# Fitting a minibinder to a DUF1579 domain-containing protein

This site on a DUF1579 domain-containing protein from Pseudoroseomonas posed a mixed chemical problem. Nonpolar side chains lay among loops rich in glutamate, serine and threonine, so a binder had to cover greasy surface without stranding polar groups away from water. All structures and binding effects described here were computed rather than measured.

Target sequence: MKTDIRDEHRWLHRLIGAWRFEGGCETEGEPSGRFEGRETVRGLGEAWIIGEGEGHSPEGQPHRSLMTLGYDPARGRFVGNFVSSMMTHQWVYEGGLSGETLVLDTMGPSFTGEDGLVAYQDIITFEADGVRRLTSRMRQNSGWKQVVEAVYRREG

Starting 80-residue minibinder: GETEEELAGDQFQVAIFFKLFDDDELKEIYEKAKKLVKKNPDKDILRFTLSSGQKIKMTKAQFKLFAKRYRRRQRRKRRR

Predicted structure:
């Protein structure tokens, strides 16, 4: 084996498996901001994981996604990306781990619609056996604002 | 033109506005966007700035969805 596998890589292996997710940006119980689906996460060797997602928007539109995550020991950072069939923007990740929480920094289009890219964090937290949470927050002048929350429950 | 995928994305985008903004800001968005639609009926893109300095860009299709949700929200608040 030529790869220097660290505890950070082994932490990512915890994501391997089949998951059902649901979430969104709901306020006052409005269903129009919710999404749901499934994600299958597998290893690509021991240094990377690949997550393939599929689901439906609140109005039933199908979507597919692909996530890659790894850890670069030379930089001391988690690295990866996320792409979705609903967007042309590739979300490029760099992040760090603290306990049960992985914080992935990235840049992307503003949800308020302004031109250019703004800072986001996608935050993955393991909560209970078979349960993890994704929180996404966008940087505004007033600080971080949560824009998405989703719960992933392991299937099987 | 808009597709079903674009409309679904518009609904998600609009839902996030209600997550990001408080009642005063949502009212300001509604009023400013409504004025722009009346002033420029042929323009598809609405751009304006809130009193907070926050810049907003939305399409007329997004505004139609926003306005429907905003009016429904206001009716619910009046009944409390």
């Amino acid at each position: 084996m030529k790869t220097d596998i660290r505890d950070e890589h082994r932490w990512l292996h915890r994501l391997i498996g089949a998951w059902r997710f649901e979430g969104g940006c709901e306020t006052e119980g409005e269903p129009s901001g919710r999404f749901e689906g499934r994600e299958t996460v597998r290893g690509l060797g021991e240094a990377w994981i690949i997550g393939e997602g599929e689901g439906h928007s609140p109005e039933g539109q199908p979507h597919r996604s692909l996530m890659t995550l790894g850890y670069d020991p030379a930089r001391g950072r988690f690295v990866g990306n996320f792409v979705s069939s609903m967007m042309t923007h590739q979300w490029v990740y760099e992040g760090g781990l603290s306990g049960e929480t992985l914080v992935l920094d990235t840049m992307g289009p503003s949800f308020t619609g302004e031109d250019g890219l703004v800072a986001y964090q996608d935050i993955i937290t393991f909560e209970a056996d078979g349960v993890r949470r994704l929180t996404s927050r966008m940087r505004q002048n007033s600080g971080w604002k949560q824009v998405v929350e989703a719960v992933y429950r392991r299937e099987g | 033109g808009e597709t079903e995928e674009e409309l679904a994305g518009d609904q998600f985008q609009v839902a996030i506005f209600f997550k990001l903004f408080d009642d005063d800001e949502l009212k300001e968005i509604y009023e400013k966007a409504k004025k722009l639609v009346k002033k420029n009926p042929d323009k598809d893109i609405l751009r304006f700035t809130l009193s907070s300095g926050q810049k907003i860009k939305m399409t007329k299709a997004q505004f139609k969805l926003f306005a429907k949700r905003y009016r429904r929200r206001q009716r619910r608040k009046r009944r409390r």

Initially, the binder's first helix laid Phe12, Ile16 and Leu20 across a target patch including Cys25, Phe111, Met138, Val147 and Val148. Its second strand ran beside target Thr112, and arginines on its third helix met target Glu28 and Glu30. Each variant was made from, and compared with, the best design so far, called the baseline.

## 1. Leucine 20 to histidine, arginine 76 to tyrosine

As a result of changing leucine 20 to histidine and arginine 76 to tyrosine, much predicted affinity was lost. Binder Leu20 had rested against target Met138, Lys145 and Val147, while binder Arg76 had formed a salt bridge with target Glu30. The variant could not be placed reliably. Either a polar ring on nonpolar surface or the missing charge could have been responsible.

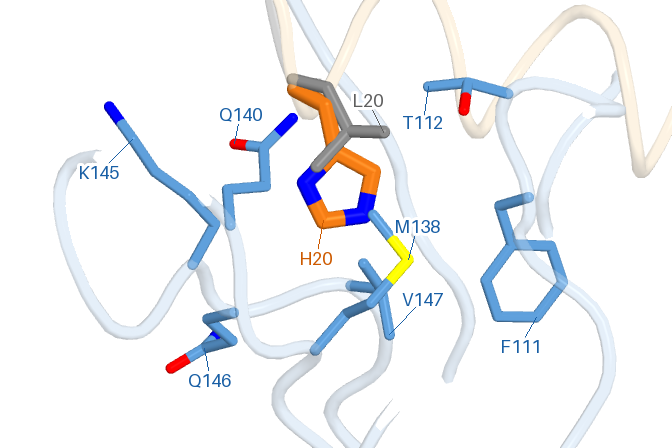
Leucine 20 to histidine, overlaid on the earlier pose near target Met138, Lys145 and Val147, with the old side chain gray, the new one orange and target residues blue. Only one of the repeated predictions is pictured each time, with dashes for its possible hydrogen bonds; the text follows the consensus of the predictions, so the two can differ.

## 2. Lysine 55 to glutamine, lysine 57 to leucine

In silico, changing lysine 55 to glutamine and lysine 57 to leucine lowered affinity. On the second strand, Lys55 had touched target Glu114, while Lys57 had made a backbone hydrogen bond with target Thr112 and a salt bridge with target Asp115. No dependable complex emerged, but removing positive charges beside an acidic loop was a plausible cost.

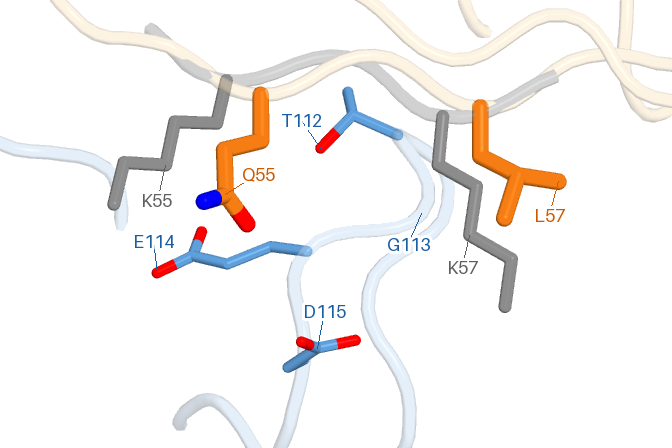
Lysine 55 to glutamine and lysine 57 to leucine, beside target Thr112 through Asp115.

## 3. Glutamine 11 to glutamate, leucine 20 to isoleucine

The binder carrying glutamine 11 to glutamate and leucine 20 to isoleucine outperformed the baseline in predicted binding. Binder Glu11 stayed against target Glu59 and added a hydrogen bond through its backbone, despite the like charges. Binder Ile20 retained only target Lys145 among leucine's partners. The new bond may have helped, though neither edit was tested alone. Both were carried forward.

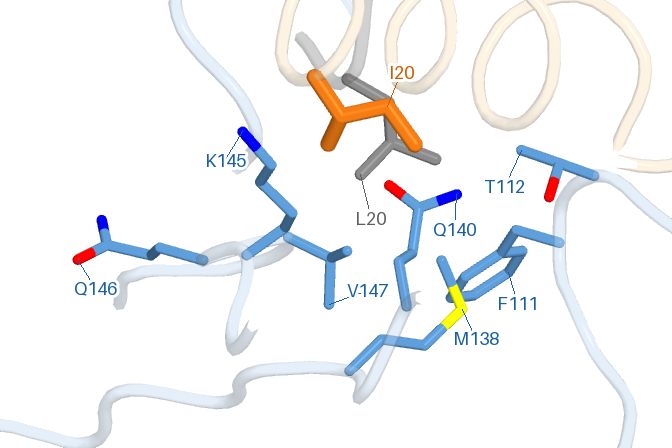
Leucine 20 to isoleucine, near target Met138, Lys145 and Val147.

## 4. Glutamate 11 to methionine, phenylalanine 12 to aspartate

Following the edits of glutamate 11 to methionine and phenylalanine 12 to aspartate, modelled binding was far weaker. Binder Phe12 had nestled among target residues including Cys25, Phe111 and Val148, and binder Glu11 had bonded to target Glu59. The variant's placement was uncertain. Burying a carboxylate where an aromatic ring had been was probably costly, although the methionine may also have contributed.

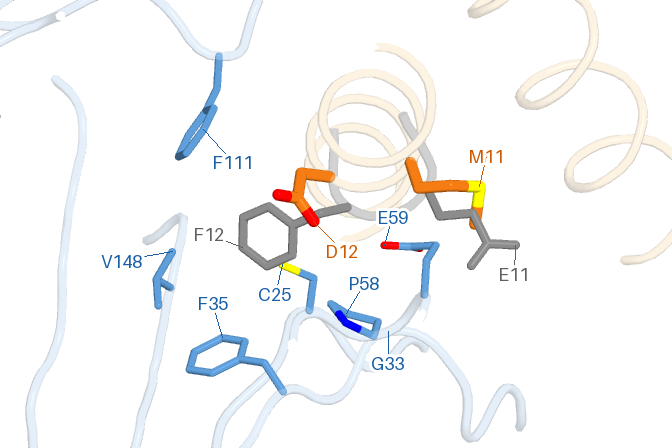
Glutamate 11 to methionine and phenylalanine 12 to aspartate, near target Cys25, Glu59, Phe111 and Val148.

## 5. Glutamate 5 to isoleucine, lysine 19 to glycine

Glutamate 5 was changed to isoleucine and lysine 19 to glycine, and the computed outcome was a steep decline in binding. Binder Glu5 had leaned on target Met87, and binder Lys19 on target Cys25. With no trustworthy pose to inspect, one possibility was that glycine both removed a contact and loosened the first helix.

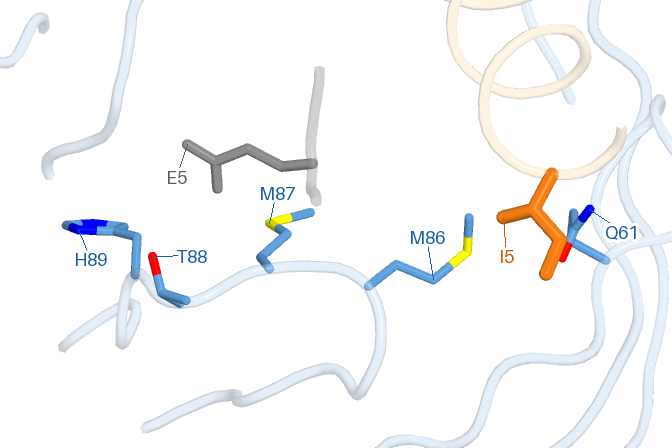
Glutamate 5 to isoleucine, overlaid on the earlier pose near target Met86, Met87 and Thr88.

## 6. Glutamate 4 to proline, lysine 57 to arginine

In this model, changing glutamate 4 to proline and lysine 57 to arginine appeared to improve binding. Binder Glu4 had lacked a consistent partner, whereas proline met target Phe111, Tyr120, Val147 and Val148. Proline is largely nonpolar and is often tolerated at the start of a helix. Binder Arg57 preserved the backbone bond to target Thr112. The contacts pointed toward proline without isolating its effect, and both edits entered the baseline.

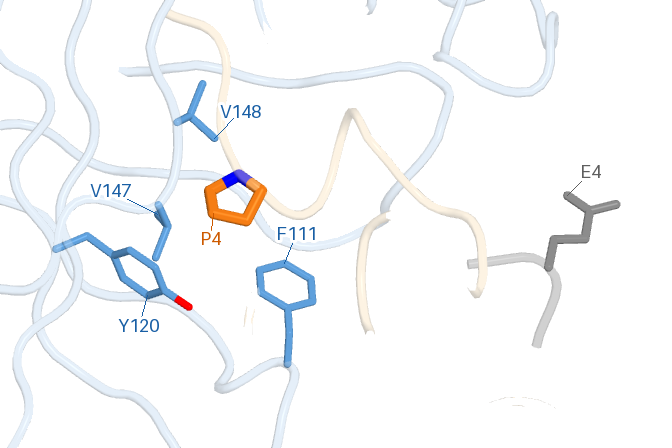
Glutamate 4 to proline near target Phe111, Tyr120, Val147 and Val148, with the old binder overlaid on the new pose.

## 7. Lysine 19 to methionine, glutamine 54 to glutamate

As a result of changing lysine 19 to methionine and glutamine 54 to glutamate, predicted affinity fell sharply. Binder Met19 reached target Gln146 and Val147 but gave up lysine's hydrogen bond to the backbone of target Glu26. Binder Glu54 traded a bond to target Gln140 for one to the Asn141 backbone. Binder Ile20 also lost its hold on target Thr112, Met138 and Gln140, which may have outweighed the gains.

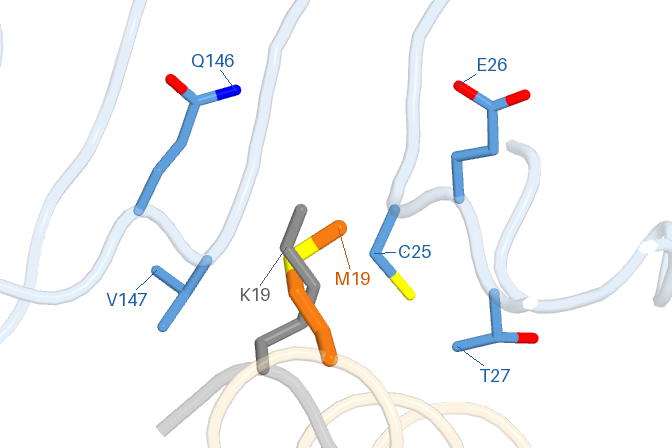
Lysine 19 to methionine, near target Cys25, Glu26, Gln146 and Val147.

## 8. Phenylalanine 12 to histidine, phenylalanine 21 to glutamate

In silico, changing phenylalanine 12 to histidine and phenylalanine 21 to glutamate greatly lowered affinity. Binder Phe12 had covered target Cys25 and Val148, and Phe21, in a binder loop, had covered target Thr112. No convincing arrangement was found. Both edits made hydrophobic contact residues polar, the likeliest explanation.

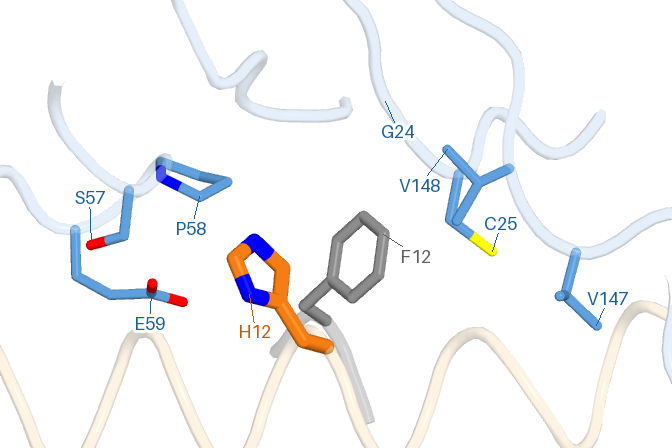
Phenylalanine 12 to histidine, overlaid on the earlier pose near target Cys25, Pro58 and Val148.

## 9. Leucine 7 to lysine

The binder carrying leucine 7 to lysine outperformed the baseline in modelled binding. Leucine had contacted target Phe35, Pro58 and Val148; lysine instead lay against target Gln61, and the binder shifted. Its Pro4, Glu5 and Ala8 now met target Pro62, Ser85 and Met86, respectively. A charged side chain may have favored this seating by preferring a polar neighbor. Lys7 was kept.

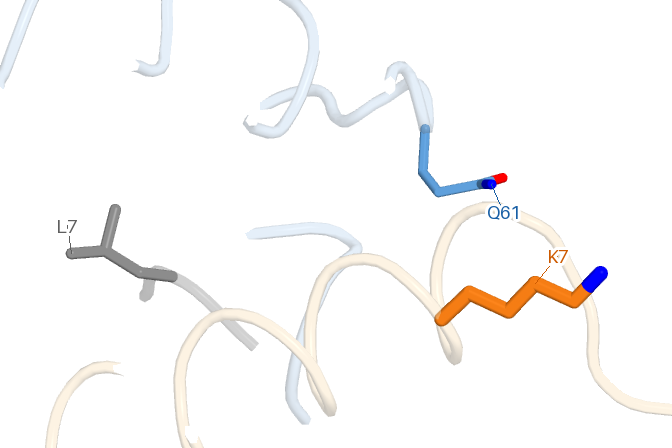
Leucine 7 to lysine beside target Gln61, with the old binder overlaid on the new pose.

## 10. Glutamate 5 to lysine, arginine 69 to lysine

Following the edits of glutamate 5 to lysine and arginine 69 to lysine, the binder was predicted to bind far more weakly. Its residue 5 left target Ser85 and only grazed Phe111, while its residue 69 lost already faint contacts with target Cys25 and Glu30. The pose moved, separating binder Pro4, Lys7 and Glu11 from target Pro62, Gln61 and Ser57. The charge reversal was the more suspect edit, but it was not isolated.

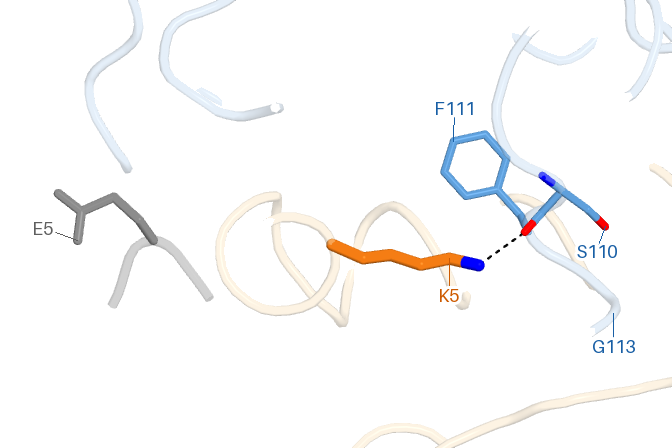
Glutamate 5 to lysine near target Ser110, Phe111 and Gly113, with the old binder overlaid on the new pose.

## 11. Phenylalanine 17 to leucine, lysine 19 to valine

Phenylalanine 17 was changed to leucine and lysine 19 to valine, and the computed outcome was an improvement in binding. Binder Leu17 maintained the contact with target Thr112. Binder Val19 surrendered a hydrogen bond to the target Cys25 backbone, but still touched Cys25 and Val147 and added Thr27 and Lys145. A compact nonpolar side chain seemed to suit that niche, though the credit could not be divided. Both edits were retained.

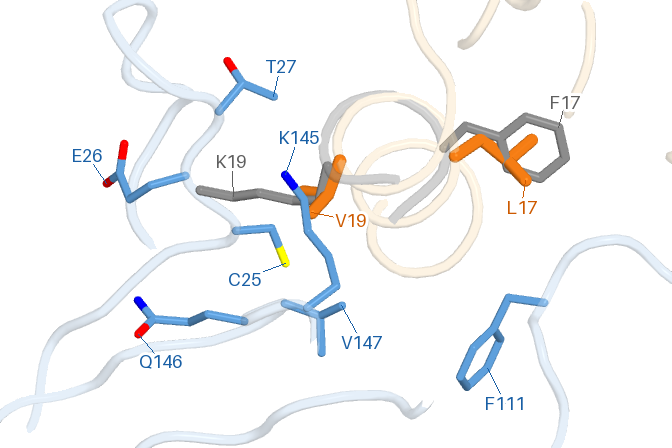
Phenylalanine 17 to leucine and lysine 19 to valine, with target Cys25, Thr27, Phe111, Lys145 and Val147.

## 12. Lysine 7 to leucine

In this model, returning lysine 7 to leucine left the binder much worse at binding. The side chain moved from target Gln61 to Trp91 and Phe111, and the shifted helix lost contacts with target Pro62, Ser85 and Ser57. This agreed with variant 9: leucine found hydrophobic partners, but apparently at the expense of a better overall fit.

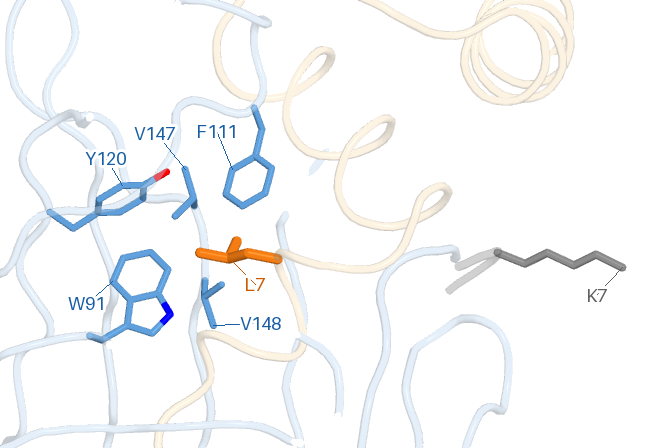
Lysine 7 to leucine near target Trp91 and Phe111, with the old binder overlaid on the new pose.

## 13. Glutamate 11 to arginine, arginine 76 to histidine

As a result of changing glutamate 11 to arginine and arginine 76 to histidine, expected affinity dropped steeply. Binder Arg11 gained a salt bridge with target Glu59 and a hydrogen bond to Gln61, but lost glutamate's bonds to target Ser57 and the Glu59 backbone. Binder residue 76 lost a marginal contact with target Glu30, and binder Arg73 lost its salt bridge there. Pairing opposite charges at position 11 apparently did not compensate.

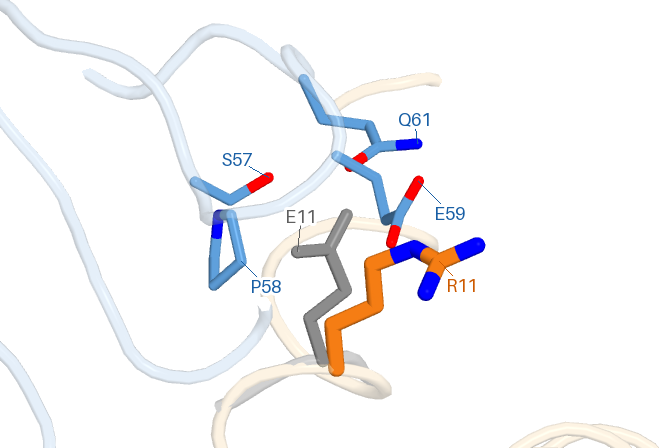
Glutamate 11 to arginine, near target Ser57, Glu59 and Gln61.

## 14. Lysine 55 to isoleucine

In silico, changing lysine 55 to isoleucine left affinity about the same. Lysine had only brushed target Thr112 and Glu114, whereas isoleucine rested on Glu114 and bonded to it through the binder backbone. The position seemed tolerant, and the baseline kept its lysine.

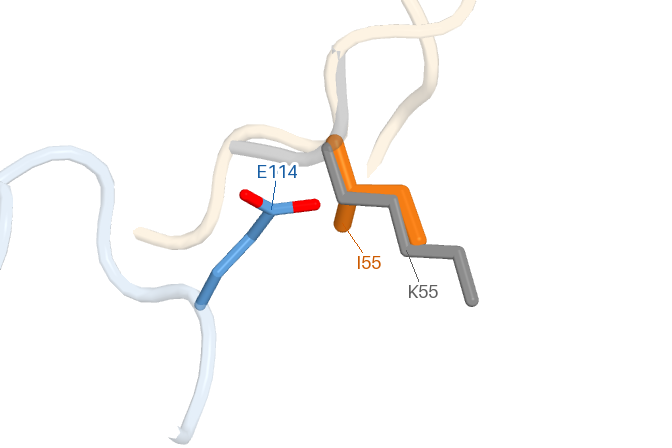
Lysine 55 to isoleucine, beside target Glu114.

## 15. Alanine 8 to leucine, isoleucine 20 to valine

The binder carrying alanine 8 to leucine and isoleucine 20 to valine fell far short of the baseline in predicted binding. Binder Leu8 touched target Gln61 and His63 as well as Met86, and binder Val20 still reached target Met138. However, binder Glu11 lost its bonds to target Ser57 and Glu59. The larger leucine may have propped the helix away, although valine could have shared the blame.

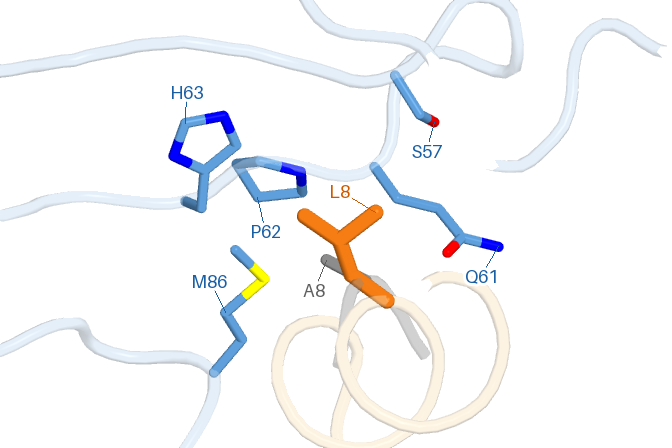
Alanine 8 to leucine, near target Ser57, Gln61, His63 and Met86.

## 16. Valine 19 to phenylalanine

Following the edit of valine 19 to phenylalanine, modelled binding was much weaker. The ring kept target Cys25 and Val147 but exchanged Thr27 and Lys145 for Gln146. Binder Ile20 moved from target Met138 to Lys145, and binder Arg73 lost its salt bridge to target Glu30. This single edit suggested that the niche accommodated bulk poorly.

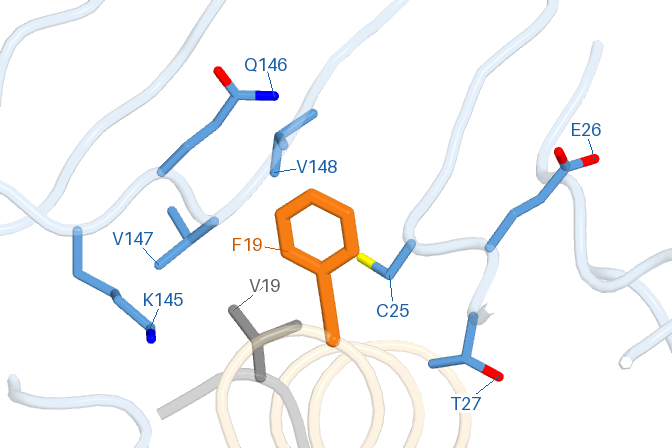
Valine 19 to phenylalanine, near target Cys25, Thr27 and Lys145 through Val148.

## What this target wants from a binder

The best design was variant 11, predicted to bind far better than the start. It carried Pro4, Lys7, Glu11, Leu17, Val19, Ile20 and Arg57.

Final sequence: GETPEEKAGDEFQVAILFVIFDDDELKEIYEKAKKLVKKNPDKDILRFTLSSGQKIRMTKAQFKLFAKRYRRRQRRKRRR

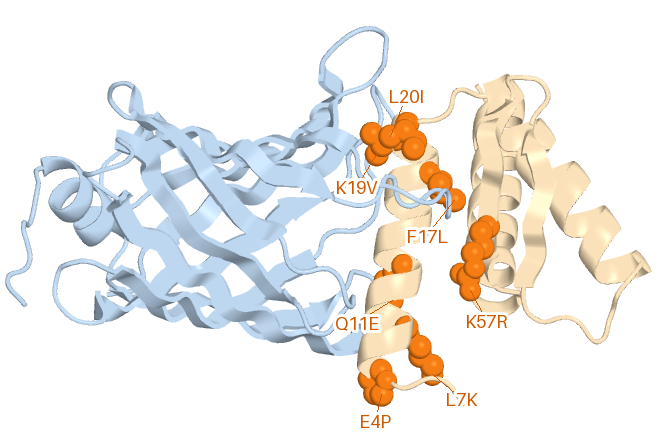
The whole final complex, with the target pale blue, the binder pale orange and side chains that differ from the start as orange spheres.

The predictions favored a nonpolar helical face, with binder Phe12 and Ile16 over the target patch around Phe111, Val147 and Val148, compact Val19 between target Cys25 and Val147, and Ile20 on target Met138. Earlier in that helix, they favored Pro4, Glu5, a small Ala8, Lys7 beside target Gln61, and Glu11 hydrogen bonding to target Ser57 and the Glu59 backbone. Binder Leu17, Phe21, Gln54 and the Arg57 backbone gathered around target Thr112, while binder Arg73 supplied a positive partner for target Glu30.

Single edits argued most directly against leucine at binder position 7 and a bulky ring at 19. Paired edits argued, less conclusively, against polar replacements at 12, 20 and 21, glycine at 19, extra bulk at 8, charge reversal at 5 or 11, and removing the positive charges at 55 and 57 together. Overall, the predictions favored side chains that kept the whole helix seated over those that merely added local contacts.